Designing a minibinder against a RiboL-PSP-HEPN domain-containing protein

The target is a RiboL-PSP-HEPN domain-containing protein from the Cyanobacteriota/Melainabacteria group.

Target sequence: MYPITLGYEEAKNRINSLMQHGHHAEALVTSVFTTEKMLRRTLRKIIVSAGFTSKVAEKLIGKINGLEAIKIYWEFYEPSGKTLIKVIGEREWSQIKQSAEMRNKLVHGVRVYEQSRCQEKTEKLLSTLDIVKQKLDETYGYSGWERFTIRKRNKLHIDPKVKIEENK

Starting binder sequence: GPMTEEELQELIEALVAEYERLDLRADQLFHAQHDIVEAAGGNPSEQDIADIRELQEEADAVEEPIEVVHQKLIEAFEALQAVQAQ

The two are predicted to dock like this:
């Protein structure tokens, strides 16, 4: 019918394949990046639903770099004023943050971790991602992974919470 | 000659940055397809479908460089671990 972009299960399969081949540091890095992608795509949809044009939303998303920025800006555009942590859960956010901190230390050379630690953290993050995806889908009808279908609608068409300049 | 620990760390940082750049391009192509479907109200024209297919081809083409970066990152982490074990 029409094309499909990268799906959630394909993203998980890539991470699992890396772990099966013993590439646990790469698997951790990739799992954190997958988490960022899920949240960033959802936030972009939230911004558009708040009444911004797609062009403005792309510019805003381009300036929101990394998990901490995504968390900070989430409540600015969220239709009910909820924080990211309120939506996905404190336990889930804590696991995401711990995994991201380990990834940063690996990438920036501050710390070397054993393969078993990278594997353990990646496995926990994958389980966390399943929960986060479910929470985003339940709350917004969108989590950044769904195929677009001709007849699909989402739940984000609610009155904007953010004032928009009228004299553009 | 073989890379130092510092050179490998710099390479890993550059590879992660390149991966992030490629993924943002893929996100742009993903959102462009989404925008066409939304504008059509779930009833895209033949031209809309052709445009979506073209965007998907571009998105698929981003996948090849992403796989190259993944392979290089694997090799860089393996090399770093070997140097640090000395």
């Amino acid at each position: 019918m029409y094309p499909i972009t990268l799906g959630y299960e394909e993203a998980k399969n890539r991470i699992n394949s890396l772990m099966q081949h013993g590439h646990h540091a790469e698997a951790l890095v990739t799992s954190v990046f997958t988490t960022e992608k899920m949240l960033r795509r959802t936030l972009r949809k939230i911004i558009v639903s708040a009444g911004f044009t797609s062009k403005v939303a792309e510019k805003l998303i381009g300036k929101i770099n990394g998990l901490e920025a995504i968390k900070i800006y989430w409540e600015f555009y969220e239709p009910s004023g909820k924080t990211l942590i309120k939506v996905i859960g404190e336990r889930e956010w804590s696991q995401i943050k711990q995994s991201a901190e380990m990834r940063n230390k690996l990438v920036h050379g501050v710390r070397v971790y054993e393969q078993s630690r990278c594997q353990e953290k990646t496995e926990k993050l994958l389980s966390t991602l399943d929960i986060v995806k479910q929470k985003l889908d339940e709350t917004y009808g969108y989590s950044g992974w769904e195929r677009f279908t001709i007849r699909k609608r989402n739940k984000l068409h609610i009155d904007p919470k953010v004032k928009i300049e009228e004299n553009k | 000659g073989p890379m130092t620990e510092e050179e490998l760390q710099e390479l890993i940082e550059a590879l992660v940055a390149e991966y992030e750049r490629l993924d943002l391009r893929a996100d742009q192509l993903f959102h462009a397809q989404h925008d066409i479907v939304e504008a059509a109200g779930g009833n895209p024209s033949e031209q809309d479908i052709a445009d979506i297919r073209e965007l998907q081809e571009e998105a698929d083409a981003v996948e090849e460089p992403i796989e190259v970066v993944h392979q290089k990152l694997i090799e860089a982490f393996e090399a770093l671990q070997a140097v640090q074990a000395q």

Every structure and binding effect described here is inferred by computation, not observed.

The opening step swaps A to E at position 26, in the binder's first helix, and F to M at 77, in its second. A26 has no lasting contact, while F77 rests on target A25, E26 and V29. The variant is predicted to bind more strongly than the starting design, and it becomes the incumbent, the design on which later swaps are made. Binder E26 forms a salt bridge with target K37, M77 covers the same patch as F77, and the binder shifts so that its H70 hydrogen-bonds to target T30. The added charge pair may help, though the swaps cannot be credited separately.

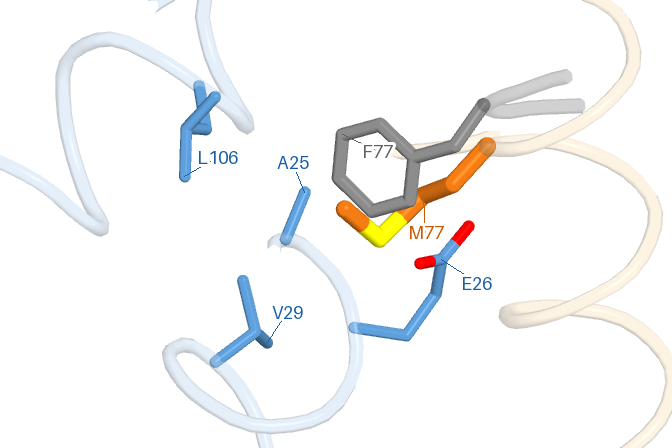
F to M at position 77 beside target A25, E26 and V29, with the old side chain gray, the new one orange and target residues blue. In every panel, a dashed line is a polar contact in that particular model; the text counts only contacts that most of the models share.

Next comes H to Q at position 70, where histidine lies against target R14 and bonds to T30. The binder is predicted to underperform the incumbent by a wide margin. Q70 hydrogen-bonds to R14 but loses T30, and the pose moves. A flexible amide seems a poor substitute for a ring that touches both.

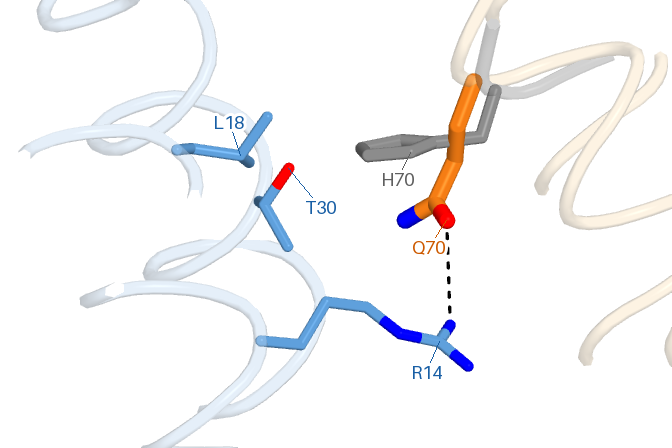
H to Q at position 70, with target R14, L18 and T30.

The following step pairs E to I at position 20 with E to F at 78. Both glutamates sit near target acids, E36 and E26 respectively, and E78 also hydrogen-bonds to target H23. Predicted binding is much lower. I20 meets target F33, and F78 touches H23 without the hydrogen bond. Losing that bond may outweigh any relief from charge repulsion, though either swap could be responsible.

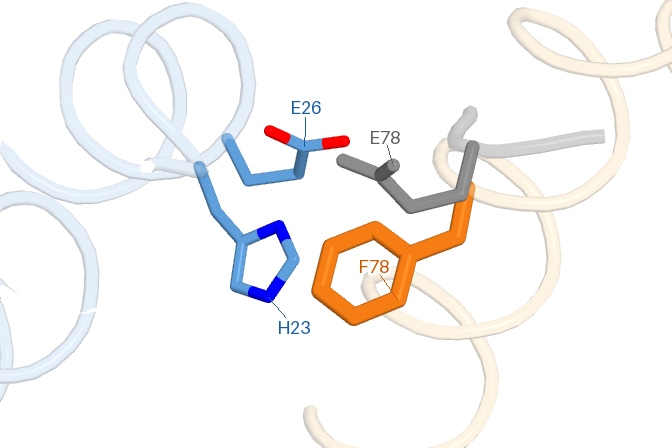
E to F at position 78, with target H23 and E26.

Three swaps follow: Q to R at position 28, H to V at 31 and Q to H at 56. Q28 touches target E58, H31 lies against target R41 and R44 and bonds to Y142, and Q56 has no stable partner. With these applied, modelled binding is much reduced. R28 still touches E58, V31 meets target R44 and S54, and H56 stays free. The binder shifts and its E26 and D27 lose their salt bridges to target K37, a plausible cause.

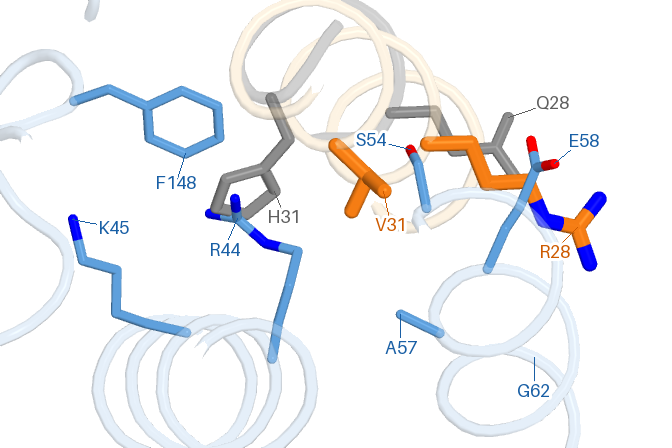
H to V at position 31 and Q to R at 28, with target R44, S54 and E58.

In the second helix, a step swaps E to D at position 67, Q to V at 81 and Q to L at 84. E67 pairs with target R14, Q81 hydrogen-bonds to target E26 and Q115, and Q84 touches target V112. The swaps are expected to make the binder bind far worse. No reliable placement emerges, so the contacts cannot explain why, although valine could not make the side-chain bonds of Q81.

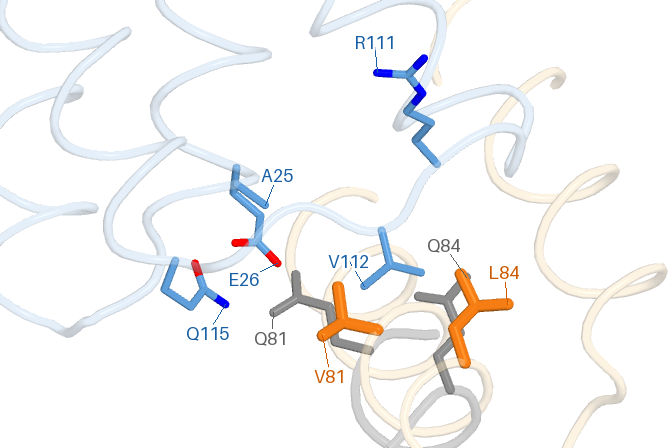
Q to V at position 81 and Q to L at 84, with target E26, V112 and Q115.

E to F at position 38 replaces a glutamate paired with target K45. This variant is expected to bind far more weakly than the incumbent. F38 finds no lasting contact, which suggests that the lysine calls for an opposite charge rather than hydrophobic bulk.

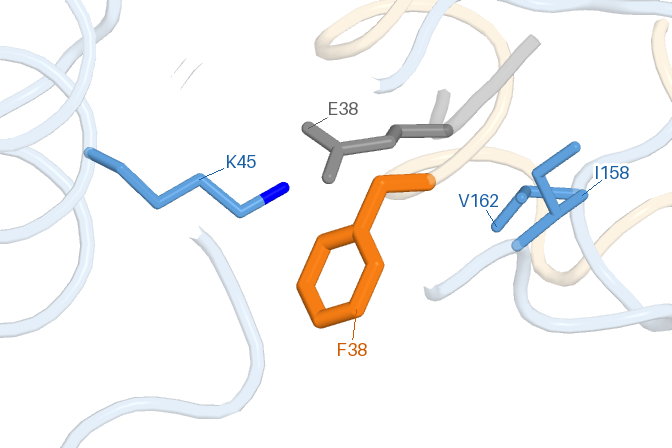
E to F at position 38, with target K45.

E to Q at position 63 neutralizes a side chain that only grazes target I4 and T5. The binder is predicted to outperform the incumbent and takes its place. Q63 merely brushes target P3 and I4, and binder E67 loses its salt bridge with target R14. The contacts do not explain the gain.

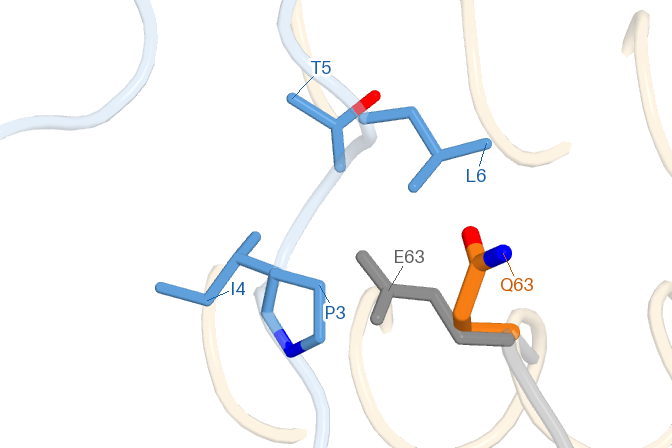
E to Q at position 63, with target P3, I4 and T5.

Another step combines D to N at position 27 with E to L at 38. D27 forms salt bridges with target K37, R40 and R41, and E38 with K45. Computed binding is much lower. N27 keeps a hydrogen bond to R41, L38 scarcely reaches K45, and binder D23 loses target R40 as the pose moves. Stripping acids from this basic surface is the likely cause, though the share of D27 is unknown.

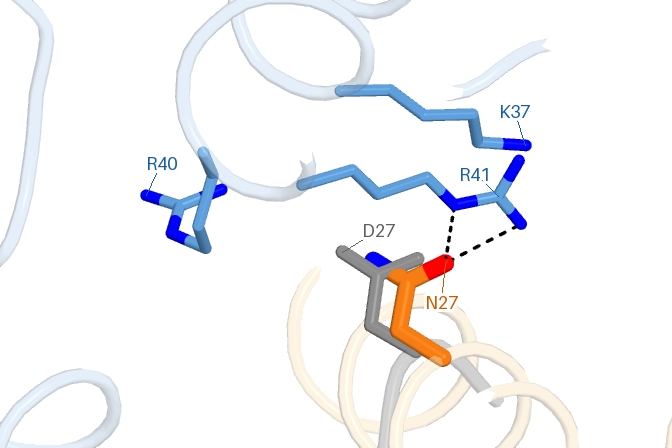
D to N at position 27, with target K37, R40 and R41.

The next swaps are H to N at position 31, V to A at 37 and A to L at 59. H31 contacts target R41, R44 and Y142, V37 rests on target F148 and I158, and A59 has no regular partner. With all three applied, predicted binding is enhanced, and this design becomes the incumbent. N31 keeps only R44, A37 loses its contacts, and L59 grazes target T5. These sparser contacts leave the improvement unexplained.

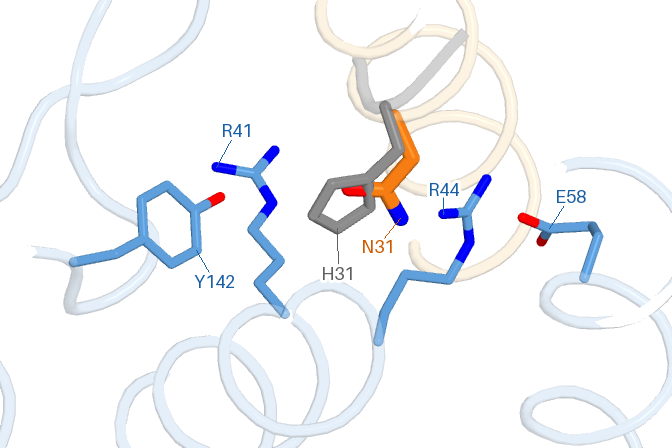
H to N at position 31, with target R41, R44 and Y142.

E to R at position 13 reverses the charge of a residue hydrogen-bonded to target H108. The swap is expected to make little difference to binding, and the incumbent stays. R13 has no stable partner, while binder Q84 gains a bond to the backbone of target G109. The H108 bond appears dispensable, or its loss is offset.

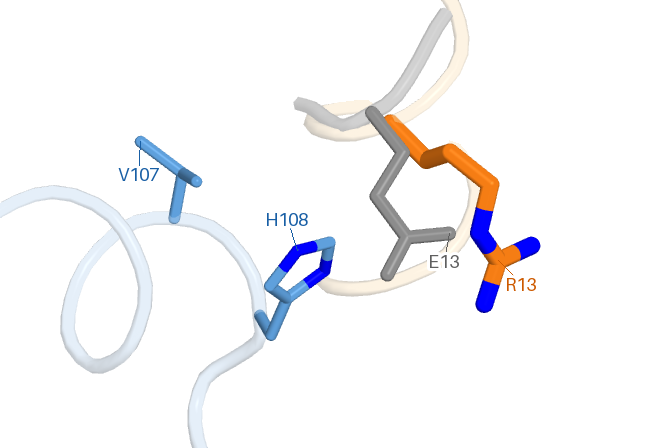
E to R at position 13, with target V107 and H108.

I to T at position 49, which makes no lasting contact, comes with H to W at 70, the ring against target R14 and T30. The variant is predicted to bind on par with the incumbent and is not kept. T49 stays free, while W70 retains R14 and the T30 hydrogen bond and adds target L18. Binder Y19 loses its bond to R14 as the pose shifts. The site seems to accept a larger ring that can still hydrogen-bond.

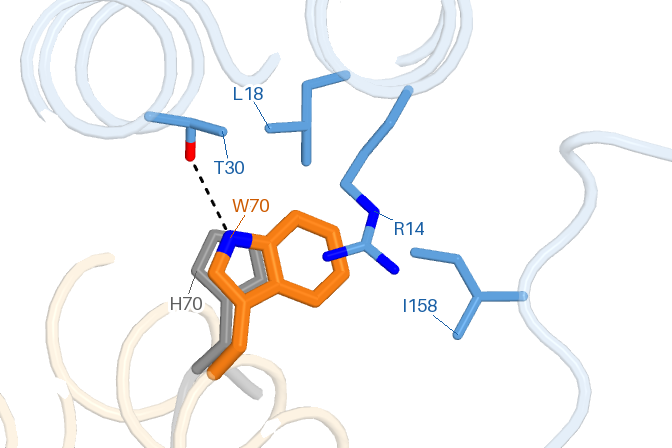
H to W at position 70, with target R14, L18 and T30.

E to T at position 26 replaces an acid that now pairs with both target K37 and R41. The binder is predicted to fall far short of the incumbent. T26 makes only a hydrogen bond to K37, and the pose moves. This lone swap suggests that the charge and reach of glutamate matter here.

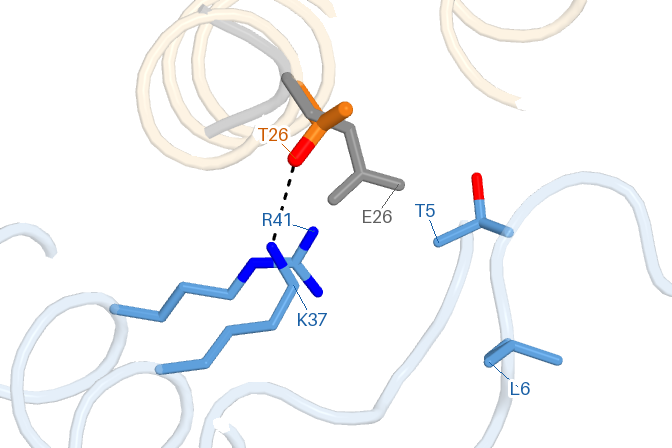
E to T at position 26, with target K37 and R41.

I to V at position 12 trims a side chain resting on target V107. Predicted binding is steady, and the incumbent stands. V12 still reaches V107, so the extra carbon apparently adds little.

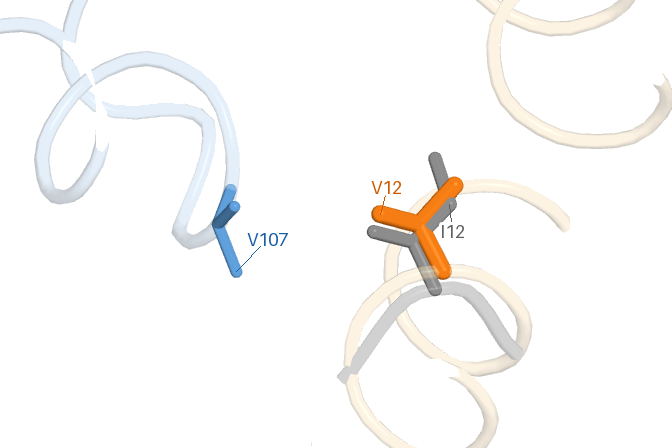
I to V at position 12, with target V107.

A further step joins F to L at position 30 with H to Y at 70. F30 lies against target T5 and R41, and H70 against target R14 and T30. With both applied, modelled binding is maintained, and neither is carried forward. L30 keeps only R41, while Y70 preserves both contacts, including the T30 hydrogen bond, in a shifted pose. As with tryptophan, a polar ring appears to suffice.

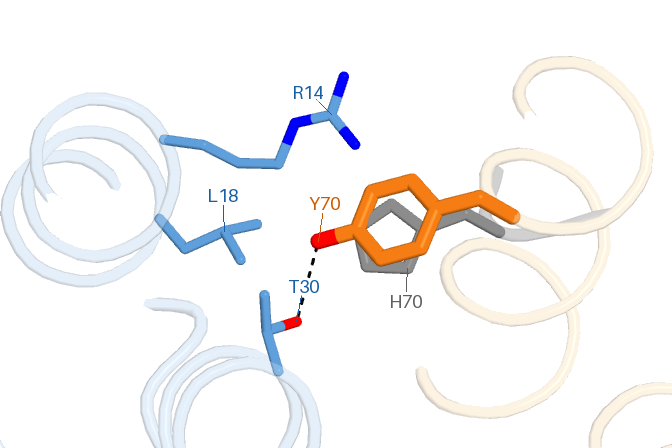
H to Y at position 70, with target R14 and T30.

Then come E to H at position 26, N to I at 31 and E to K at 38. The glutamates pair with target K37, R41 and K45, and N31 touches target R44. The swaps are expected to make binding far worse. I31 contacts R41 and R44, but H26 hardly reaches its partners and K38 puts a positive charge beside K45. The lost salt bridges probably dominate, in line with the single swaps at 26 and 38.

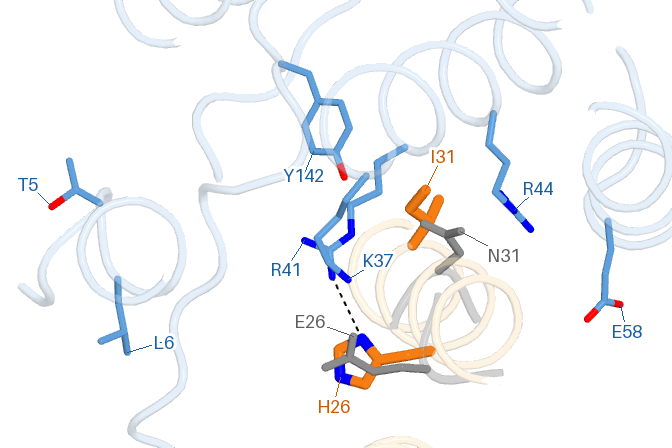
N to I at position 31 and E to H at 26, with target K37, R41 and R44.

H to R at position 70 is tried with E to R at 78. H70 bonds to target T30 beside R14, and E78 to target H23 and, through a backbone bond, E26. The variant is predicted to bind more weakly than the incumbent. R70 loses T30 and brings like charge to R14, while R78 touches H23 and bonds to the backbone of target G22. Repulsion at R14 may contribute, but neither swap is tested alone.

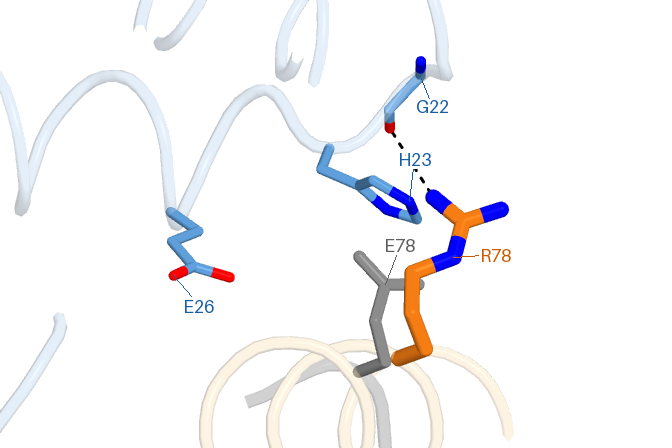
E to R at position 78, with target G22, H23 and E26.

The best design overall carries E26, N31, A37, L59, Q63 and M77. It is predicted to bind far better than the start, with a confidently modelled interface.

Final binder sequence: GPMTEEELQELIEALVAEYERLDLREDQLFNAQHDIAEAAGGNPSEQDIADIRELQEELDAVQEPIEVVHQKLIEAMEALQAVQAQ

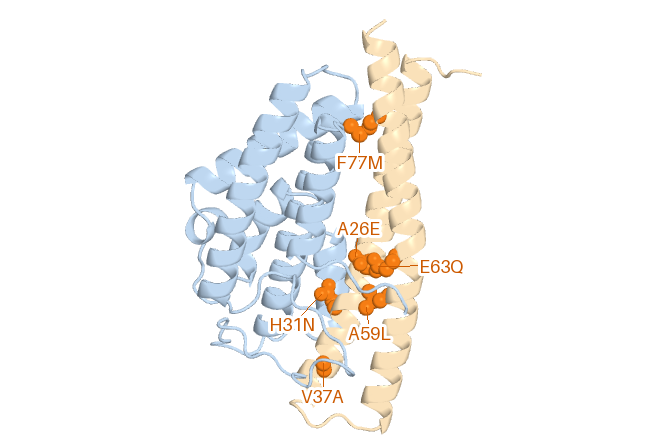
The final complex, with the target pale blue, the binder pale orange and side chains that differ from the start as orange spheres.

The predictions favor a row of acids on the binder's first helix, at 23, 26, 27, 35 and 38, facing target K37, R40, R41, R44 and K45. The evidence is clearest for E26 and E38, where every replacement tried, alone or in company, sharply lowers predicted binding. On the second helix, they favor a ring at 70 that lies against target R14 and hydrogen-bonds to T30, with histidine, tryptophan and tyrosine all apparently serving. Neutral glutamine is preferred to glutamate at 63, while 12 and 13 tolerate the swaps tried.

On evidence from combined swaps only, the predictions also favor methionine at 77 over the target's A25 and V29, asparagine at 31, and keeping the hydrogen-bonding E78 and Q81. They disfavor trading the acids of that row for neutral or basic residues, placing positive charge beside target R14 or K45, and giving up the bond to T30.